User: The target is a Mn-containing catalase from Eubacteriales: MINYLYHANEPYPEIRVENKNQYYAEILMDDYAGFISEFSAVSQYMYHSLKSVKSIEYLSNMWRNISIVEMHHLDILGQLITLLGGKPIYRGSFSTSCQYWNGNFVYYGDNICNQLNADLKSEYQAIYNYENHICMIDDKYIRENLKRIILDEQIHIKYFESAIKKFC

The starting minibinder is: SKEYDIYEKLADLIVLLFEYGVKEKEENGMTNDEVVSKALKEPAPEQAKEITEQLFGTDEKLYEKMSLIFNVLITGYEADK

Backbone model:
Amino acid sequence: MINYLYHANEPYPEIRVENKNQYYAEILMDDYAGFISEFSAVSQYMYHSLKSVKSIEYLSNMWRNISIVEMHHLDILGQLITLLGGKPIYRGSFSTSCQYWNGNFVYYGDNICNQLNADLKSEYQAIYNYENHICMIDDKYIRENLKRIILDEQIHIKYFESAIKKFC
Amino acid sequence: SKEYDIYEKLADLIVLLFEYGVKEKEENGMTNDEVVSKALKEPAPEQAKEITEQLFGTDEKLYEKMSLIFNVLITGYEADK
């Protein structure tokens, strides 16, 4: 699969921050490894891909390729957290009660349609969280990176909506 | 794209090691920790050995991310059963 099908065509912005800021680093920790996070998305979509490999090859490939885009988002967030003076360890922060990430953050699901609907919901929740963090963070480089990530999540929503229509 | 080659190799490795780990767990009655340790120390499929060498020779951050993702996926798979 060609990766440009699962992410937006706009170039990714420079990975940069205006100044070190521990508060901004903690905000991004929730996006990194909180309940609704890139680490949850990578893990959840890879699991759904693995569970569907023998059932519907199209969906298995779709989930795998979307998870690969989320790995890129995880890398972006980890680099931003580091530049802000944080440590990109696998825990959430404010919205996650500072819990270390674990497998219970993932919705494993019992059938393809429940999995697709959960994944669609997670994409909307991720966009909501990113839009909130853009409002909270007064750093133009971080804002542009989060805006760029949202463009990819909007593409993922279209894939999940189309899959629900076709297979559910 | 070349920048995504690393993520694609990571996904391939996750698939290969997960399938290997599930098979070992079912056939040999291993705990999750035993399966994870074996898969990371002794990647059995030849393709997994090649990908592991390429990834670990190129980016230490990806190795750490791969190890954590694999451990969590295996643990979460068992928790969901």
């Amino acid at each position: 699969m060609i990766n440009y099908l699962y992410h937006a065509n706009e170039p990714y912005p420079e990975i940069r921050v205006e100044n070190k800021n521990q508060y901004y680093a903690e905000i991004l920790m929730d996006d990194y490894a909180g309940f609704i996070s890139e680490f949850s998305a990578v893990s959840q979509y890879m699991y759904h891909s693995l569970k569907s490999v023998k059932s519907i090859e199209y969906l298995s490939n779709m989930w795998r390729n979307i998870s690969i885009v989320e790995m890129h988002h995880l890398d972006i967030l980890g680099q931003l957290i580091t530049l802000l003076g944080g440590k990109p360890i696998y825990r959430g922060s404010f919205s996650t009660s500072c819990q270390y990430w674990n497998g219970n953050f993932v919705y494993y699901g019992d059938n393809i349609c429940n999995q697709l609907n959960a994944d669609l919901k997670s994409e909307y929740q991720a966009i909501y969280n990113y839009e909130n963090h853009i409002c909270m963070i007064d750093d133009k480089y971080i804002r542009e990176n989060l805006k760029r990530i949202i463009l990819d999540e909007q593409i993922h929503i279209k894939y999940f909506e189309s899959a629900i229509k076709k297979f559910c | 794209s070349k920048e995504y080659d690393i993520y694609e190799k990571l996904a391939d490795l996750i698939v290969l090691l997960f399938e290997y780990g599930v098979k070992e767990k079912e056939e040999n009655g291993m705990t999750n920790d035993e399966v994870v340790s074996k898969a990371l120390k002794e990647p059995a499929p030849e393709q997994a050995k090649e990908i592991t060498e390429q990834l670990f020779g190129t980016d230490e951050k990806l190795y750490e991310k791969m190890s954590l993702i694999f451990n969590v996926l295996i643990t979460g798979y068992e928790a969901d059963k």

Where do they meet?

Model: Binder helix 1 lies along target Met46, Leu50, Ile68, Met71 and His72, with polar links to Arg64 and Asp75. Helix 4 covers an aromatic patch of target Phe39, Tyr47, Tyr90 and Trp101. All structures and outcomes here are computed predictions, untested by experiment.

User: Binder Phe18 rests on target Leu50, and binder Ile69 on Phe39 and Val42. True or false: F18V/I69F is predicted to favor binding over the starting design.

Model: False; it is predicted to disfavor binding. No reliable pose emerges. Valine may fall short of Leu50, or the new ring may crowd Phe39.

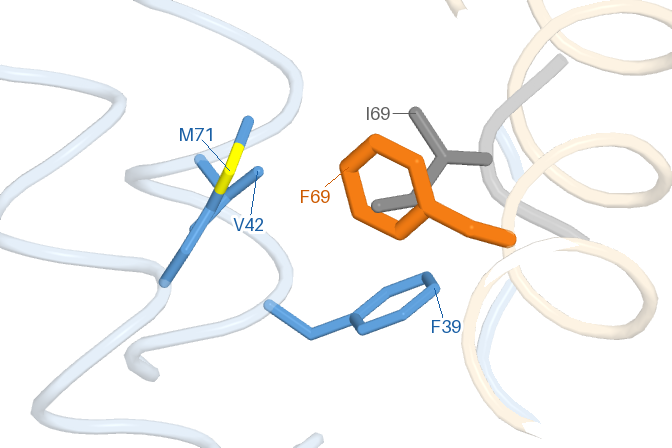
I69F beside target Phe39, Val42 and Met71, with the old side chain gray, the new one orange and target residues blue. In every panel, a dashed line is a polar contact in that particular model; the text follows the consensus of the predictions, so the two can differ.

User: Binder Val72 sits against target Trp101. Does I69V/V72N, which also trims Ile69, show enhanced predicted affinity?

Model: No, greatly diminished, and its placement is uncertain. A shorter side chain and a polar amide probably cover the aromatic patch poorly.

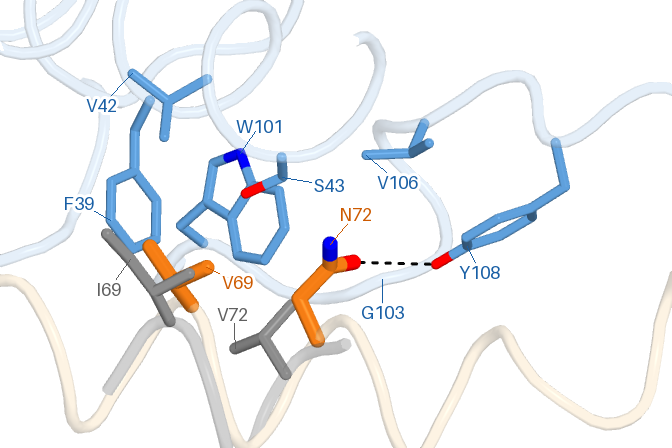
V72N and I69V near target Phe39, Val42 and Trp101.

User: Binder Ala11 touches target Met46 and Ile68. Can I order A11I/F18E, again replacing the ring on Leu50, without worrying about losing binding?

Model: No, predicted binding drops sharply. With no dependable pose, I can only infer that isoleucine overfills a tight spot or that a charge suits Leu50 badly.

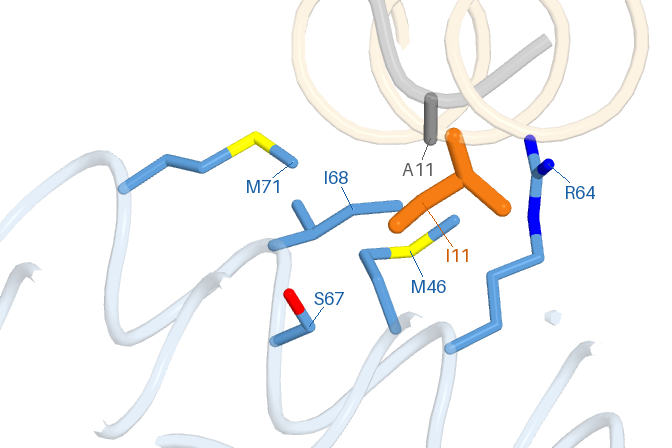
A11I laid onto the earlier design's pose, near target Met46 and Ile68.

User: Binder Glu8 touches target Ile68 and has a backbone hydrogen bond with Arg64, while binder Val15 meets Leu50. Determine whether predicted binding rises after E8D/V15I.

Model: No, it falls steeply, leaving no trustworthy contacts to explain why. Both mutations look conservative, though aspartate is shorter than glutamate and less favorable in a helix.

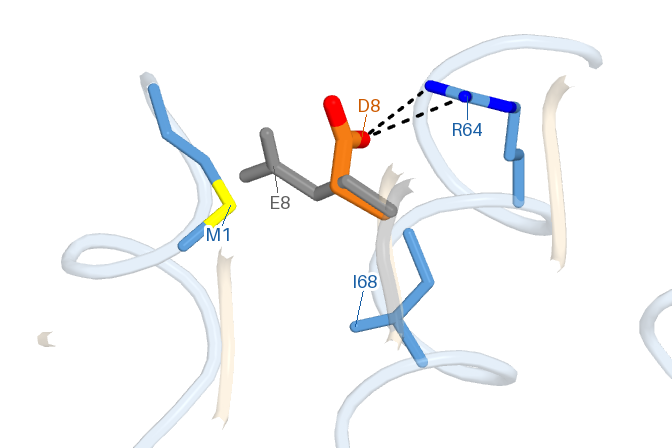
E8D with target Met1, Arg64 and Ile68.

User: Binder Tyr7 lies on target Ile68, Met71 and His72 and hydrogen-bonds to Asp75; binder Leu10 also meets Met71. Is Y7D/L10I predicted to be an improvement?

Model: No, a large step backward, so the starting design remains the incumbent. The pose is unresolved, but losing the ring and placing a negative charge near target Asp75 could both hurt.

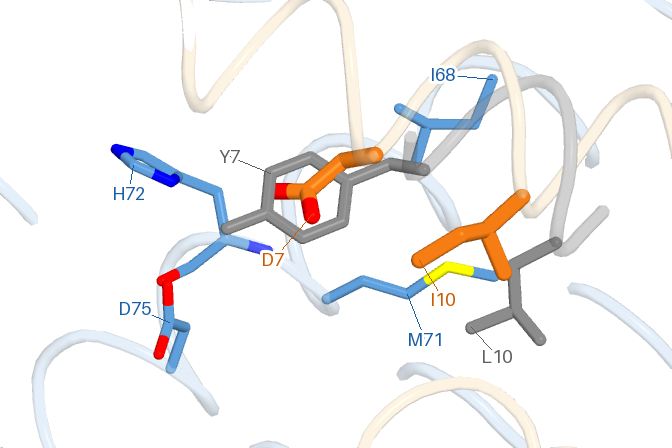
Y7D and L10I facing target Ile68, Met71, His72 and Asp75.

User: Binder Tyr4 contacts target Asn3, His7, Ile68, Val69 and His72, and hydrogen-bonds to Tyr12 and His72. Binder Thr75 has no steady contact. Is the predicted effect of Y4F/T75D on affinity positive, negative, or null?

Model: Strongly positive, making this variant the incumbent. Phe4 gives up the hydrogen bonds and Asn3, but packs on target Tyr12 and keeps the other neighbors. Binder Asp75 grazes Tyr108. Elsewhere, binder Lys61 gains Tyr90 and a hydrogen bond to the Pro88 backbone, and binder Lys65 reaches Phe39. The ring may sit better without its hydroxyl, though either mutation could be responsible.

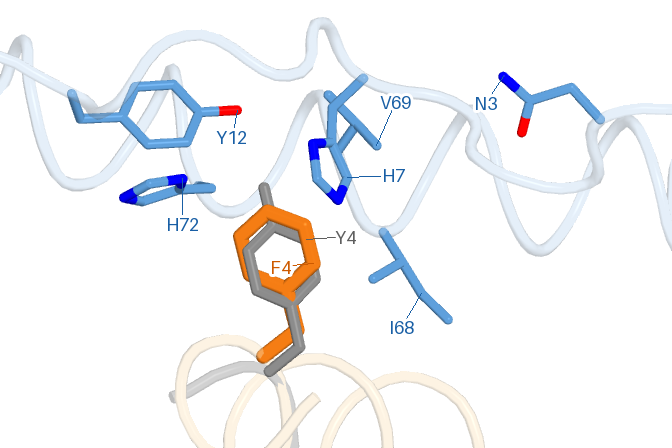
Y4F among target Asn3, His7, Tyr12, Ile68, Val69 and His72.

User: In this incumbent, binder Glu8 and Ala11 both touch target Ile68, and Ala11 also meets Met46. True or false: E8D/A11S is predicted to favor binding.

Model: False; it is predicted to disfavor binding heavily. Asp8 forms a salt bridge and Ser11 a hydrogen bond with target Arg64. Both keep Ile68, but Ser11 loses Met46, and binder Lys61 and Val72 lose hydrogen bonds. The new polar links may not repay the cost of shedding water. Both E8D variants fare badly, although neither isolates that mutation.

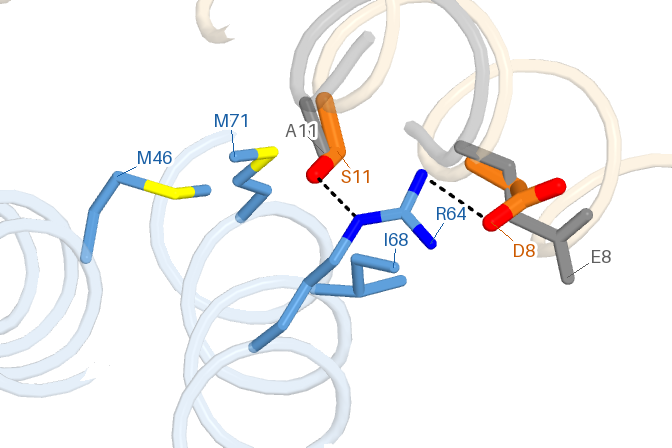
A11S and E8D near target Met46, Arg64, Ile68 and Met71.

User: Binder Lys65 lies on target Phe39 and Tyr90, while binder Ala48 makes no lasting contact. Does A48S/K65F show enhanced predicted affinity?

Model: Yes, enhanced, and both mutations carry forward. Phe65 keeps those neighbors and adds target Leu74, while Ser48 stays off the interface. A ring plausibly suits this nonpolar patch better than lysine, but its share of the gain is unknown.

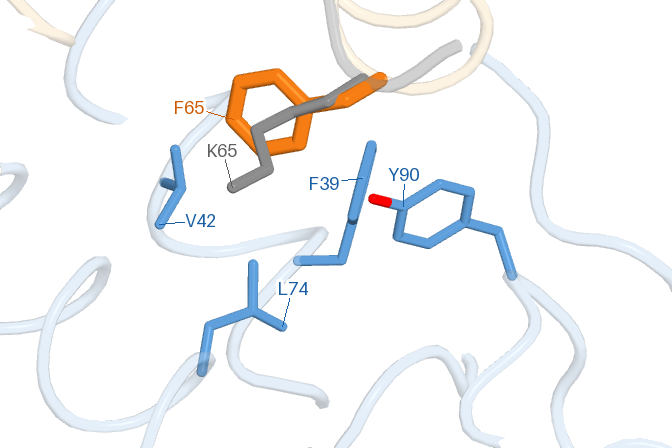
K65F with target Phe39, Val42, Leu74 and Tyr90.

User: Binder Phe18 still rests on target Leu50, and binder Pro43 has no stable contact. Can I order F18Y/P43V without worrying about losing binding?

Model: Yes, predicted binding improves, and this becomes the incumbent. Tyr18 stays on Leu50, Val43 remains away from the target, and binder Lys61 loses Pro88 and Tyr90. These contacts don't explain the gain. Replacing a proline in helix 2 might help the binder's own fold.

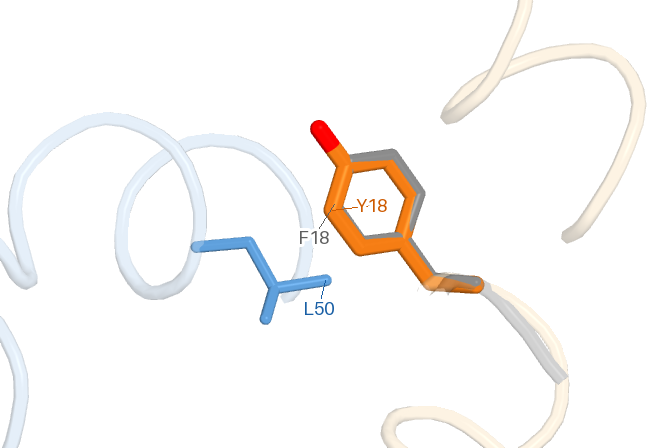
F18Y beside target Leu50.

User: Binder Glu64 touches target Tyr90, and binder Phe65 meets Phe39, Leu74 and Tyr90. Determine whether predicted binding rises after E64D/F65Q.

Model: No, it stays about flat, so the incumbent stands. Asp64 keeps Tyr90. Gln65 loses Leu74 but packs on Phe39 and Tyr90 and hydrogen-bonds to the latter, which may compensate. A ring at 65 appears optional.

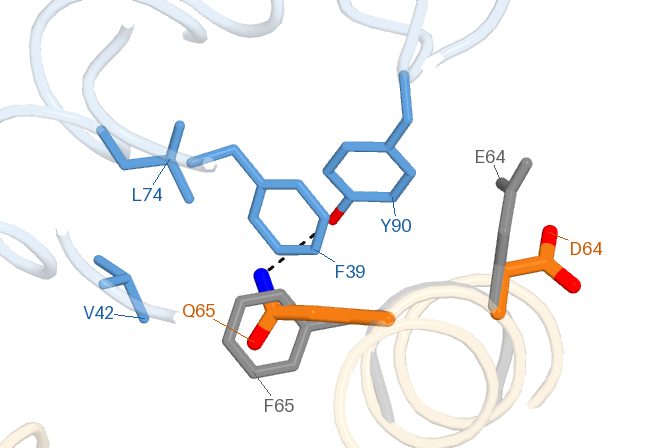
F65Q and E64D near target Phe39, Val42, Leu74 and Tyr90.

User: Binder Leu68 contacts target Phe39, Tyr90 and Trp101. Is E64L/L68Y, which also replaces the glutamate on Tyr90, predicted to improve on the incumbent?

Model: No, it is roughly equal and is set aside. Leu64 and Tyr68 keep the same partners, suggesting the patch accepts a larger side chain without rewarding it.

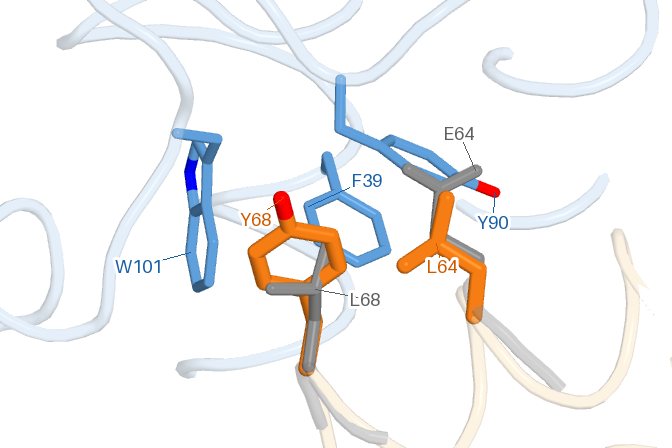
L68Y and E64L against target Phe39, Tyr90 and Trp101.

User: Binder Val15 meets target Leu50, and binder Leu55 just brushes target Asp75. Is the predicted effect of V15W/L55R on affinity positive, negative, or null?

Model: Essentially null, so neither is kept. Trp15 spreads over target Met46, Ser49, Leu50 and Val53, and Arg55 forms a salt bridge with target Asp75. These additions may be too exposed to water to contribute much.

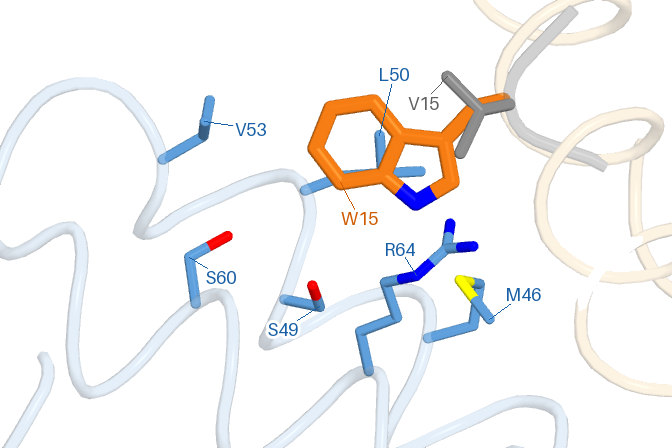
V15W near target Met46, Ser49, Leu50 and Val53.

User: Binder Asp12 forms a salt bridge with target Arg64, and binder Glu64 lies on Tyr90. True or false: D12R/E64R is predicted to favor binding.

Model: False; predicted binding is about unchanged, and the incumbent stays. The salt bridge disappears, and each new arginine only skims the old partner. Neither acidic residue seems essential.

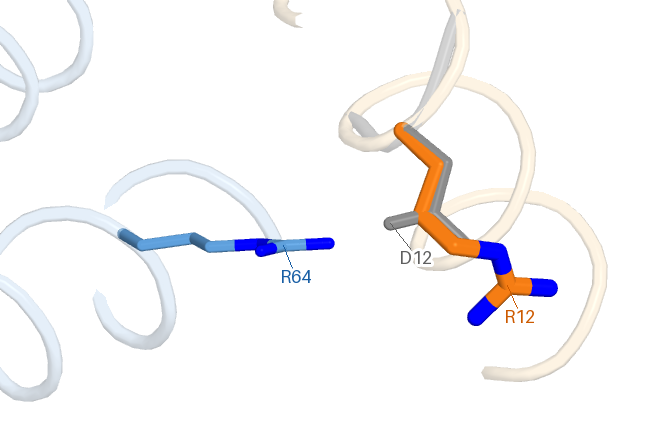
D12R beside target Arg64.

User: Binder Tyr7 packs on target Met71, His72 and Asp75, hydrogen-bonding to the last, while binder Phe56 grazes Tyr90. Does Y7F/F56W show enhanced predicted affinity?

Model: No, comparable, and it is not adopted. Phe7 keeps the packing without the hydrogen bond, and Trp56 remains marginal. Given the earlier loss with aspartate, the ring at 7 probably matters more than its hydroxyl.

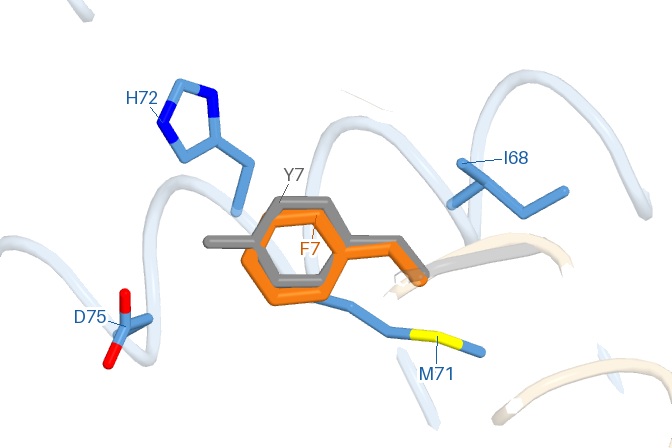
Y7F with target Ile68, Met71, His72 and Asp75.

User: Binder Phe4 sits among target His7, Tyr12, Val69 and His72, and binder Ile14 touches Met46. Can I order F4L/I14W without worrying about losing binding?

Model: No, predicted binding drops. Leu4 touches only Ile68 and His72, while Trp14 reaches target Val42, Ser43, Met46 and Met71. Binder Phe65 loses Leu74, and binder Leu73 loses Tyr47 and Leu50. Leucine may underfill its site, or tryptophan may nudge helix 4 away.

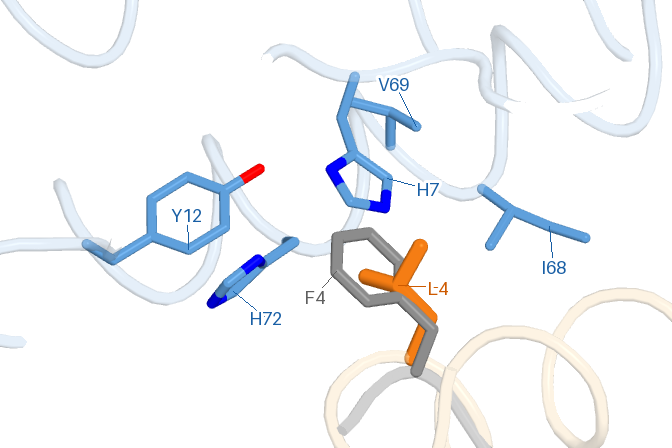
F4L among target His7, Tyr12, Ile68, Val69 and His72.

User: Which design is best overall?

Model: The incumbent carrying Y4F/F18Y/P43V/A48S/K65F/T75D, with a confidently modelled interface and far better predicted binding than the start: SKEFDIYEKLADLIVLLYEYGVKEKEENGMTNDEVVSKALKEVAPEQSKEITEQLFGTDEKLYEFMSLIFNVLIDGYEADK

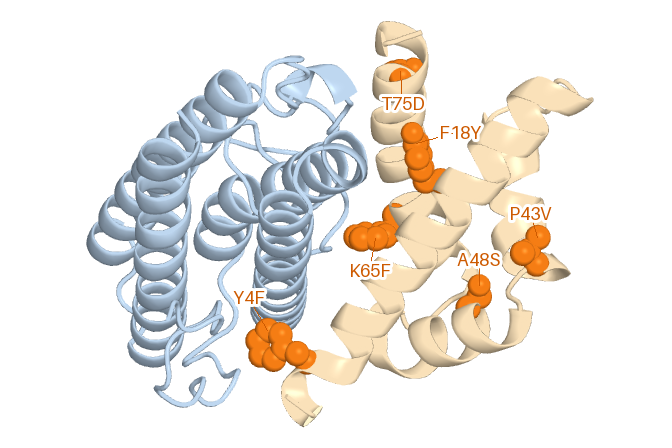
The final complex, with the target pale blue, the binder pale orange and side chains that differ from the start as orange spheres.

User: What does this target want from a binder?

Model: The predictions favor nonpolar packing from two helices, though paired mutations leave each position's role an inference. On binder helix 1, they favor phenylalanine at 4 by target His7, Tyr12 and His72, an aromatic ring at 7 over Met71, small Ala11 against Ile68, and a ring at 18 on Leu50. Glu8, Leu10 and Ile14 are best left alone.

On helix 4, they favor phenylalanine or glutamine at 65 and leucine or tyrosine at 68 against target Phe39 and Tyr90, with Ile69 on Phe39, Val72 on Trp101, and Leu73 on Tyr47 and Leu50. Binder positions 12 and 64 are permissive.

The changes to avoid are those seen in weaker predictions: removing the rings at 4, 7 or 18, aspartate at 8, a bulky or polar residue at 11, and a polar one at 72. Extra salt bridges or larger contact areas do not by themselves ensure better predicted binding.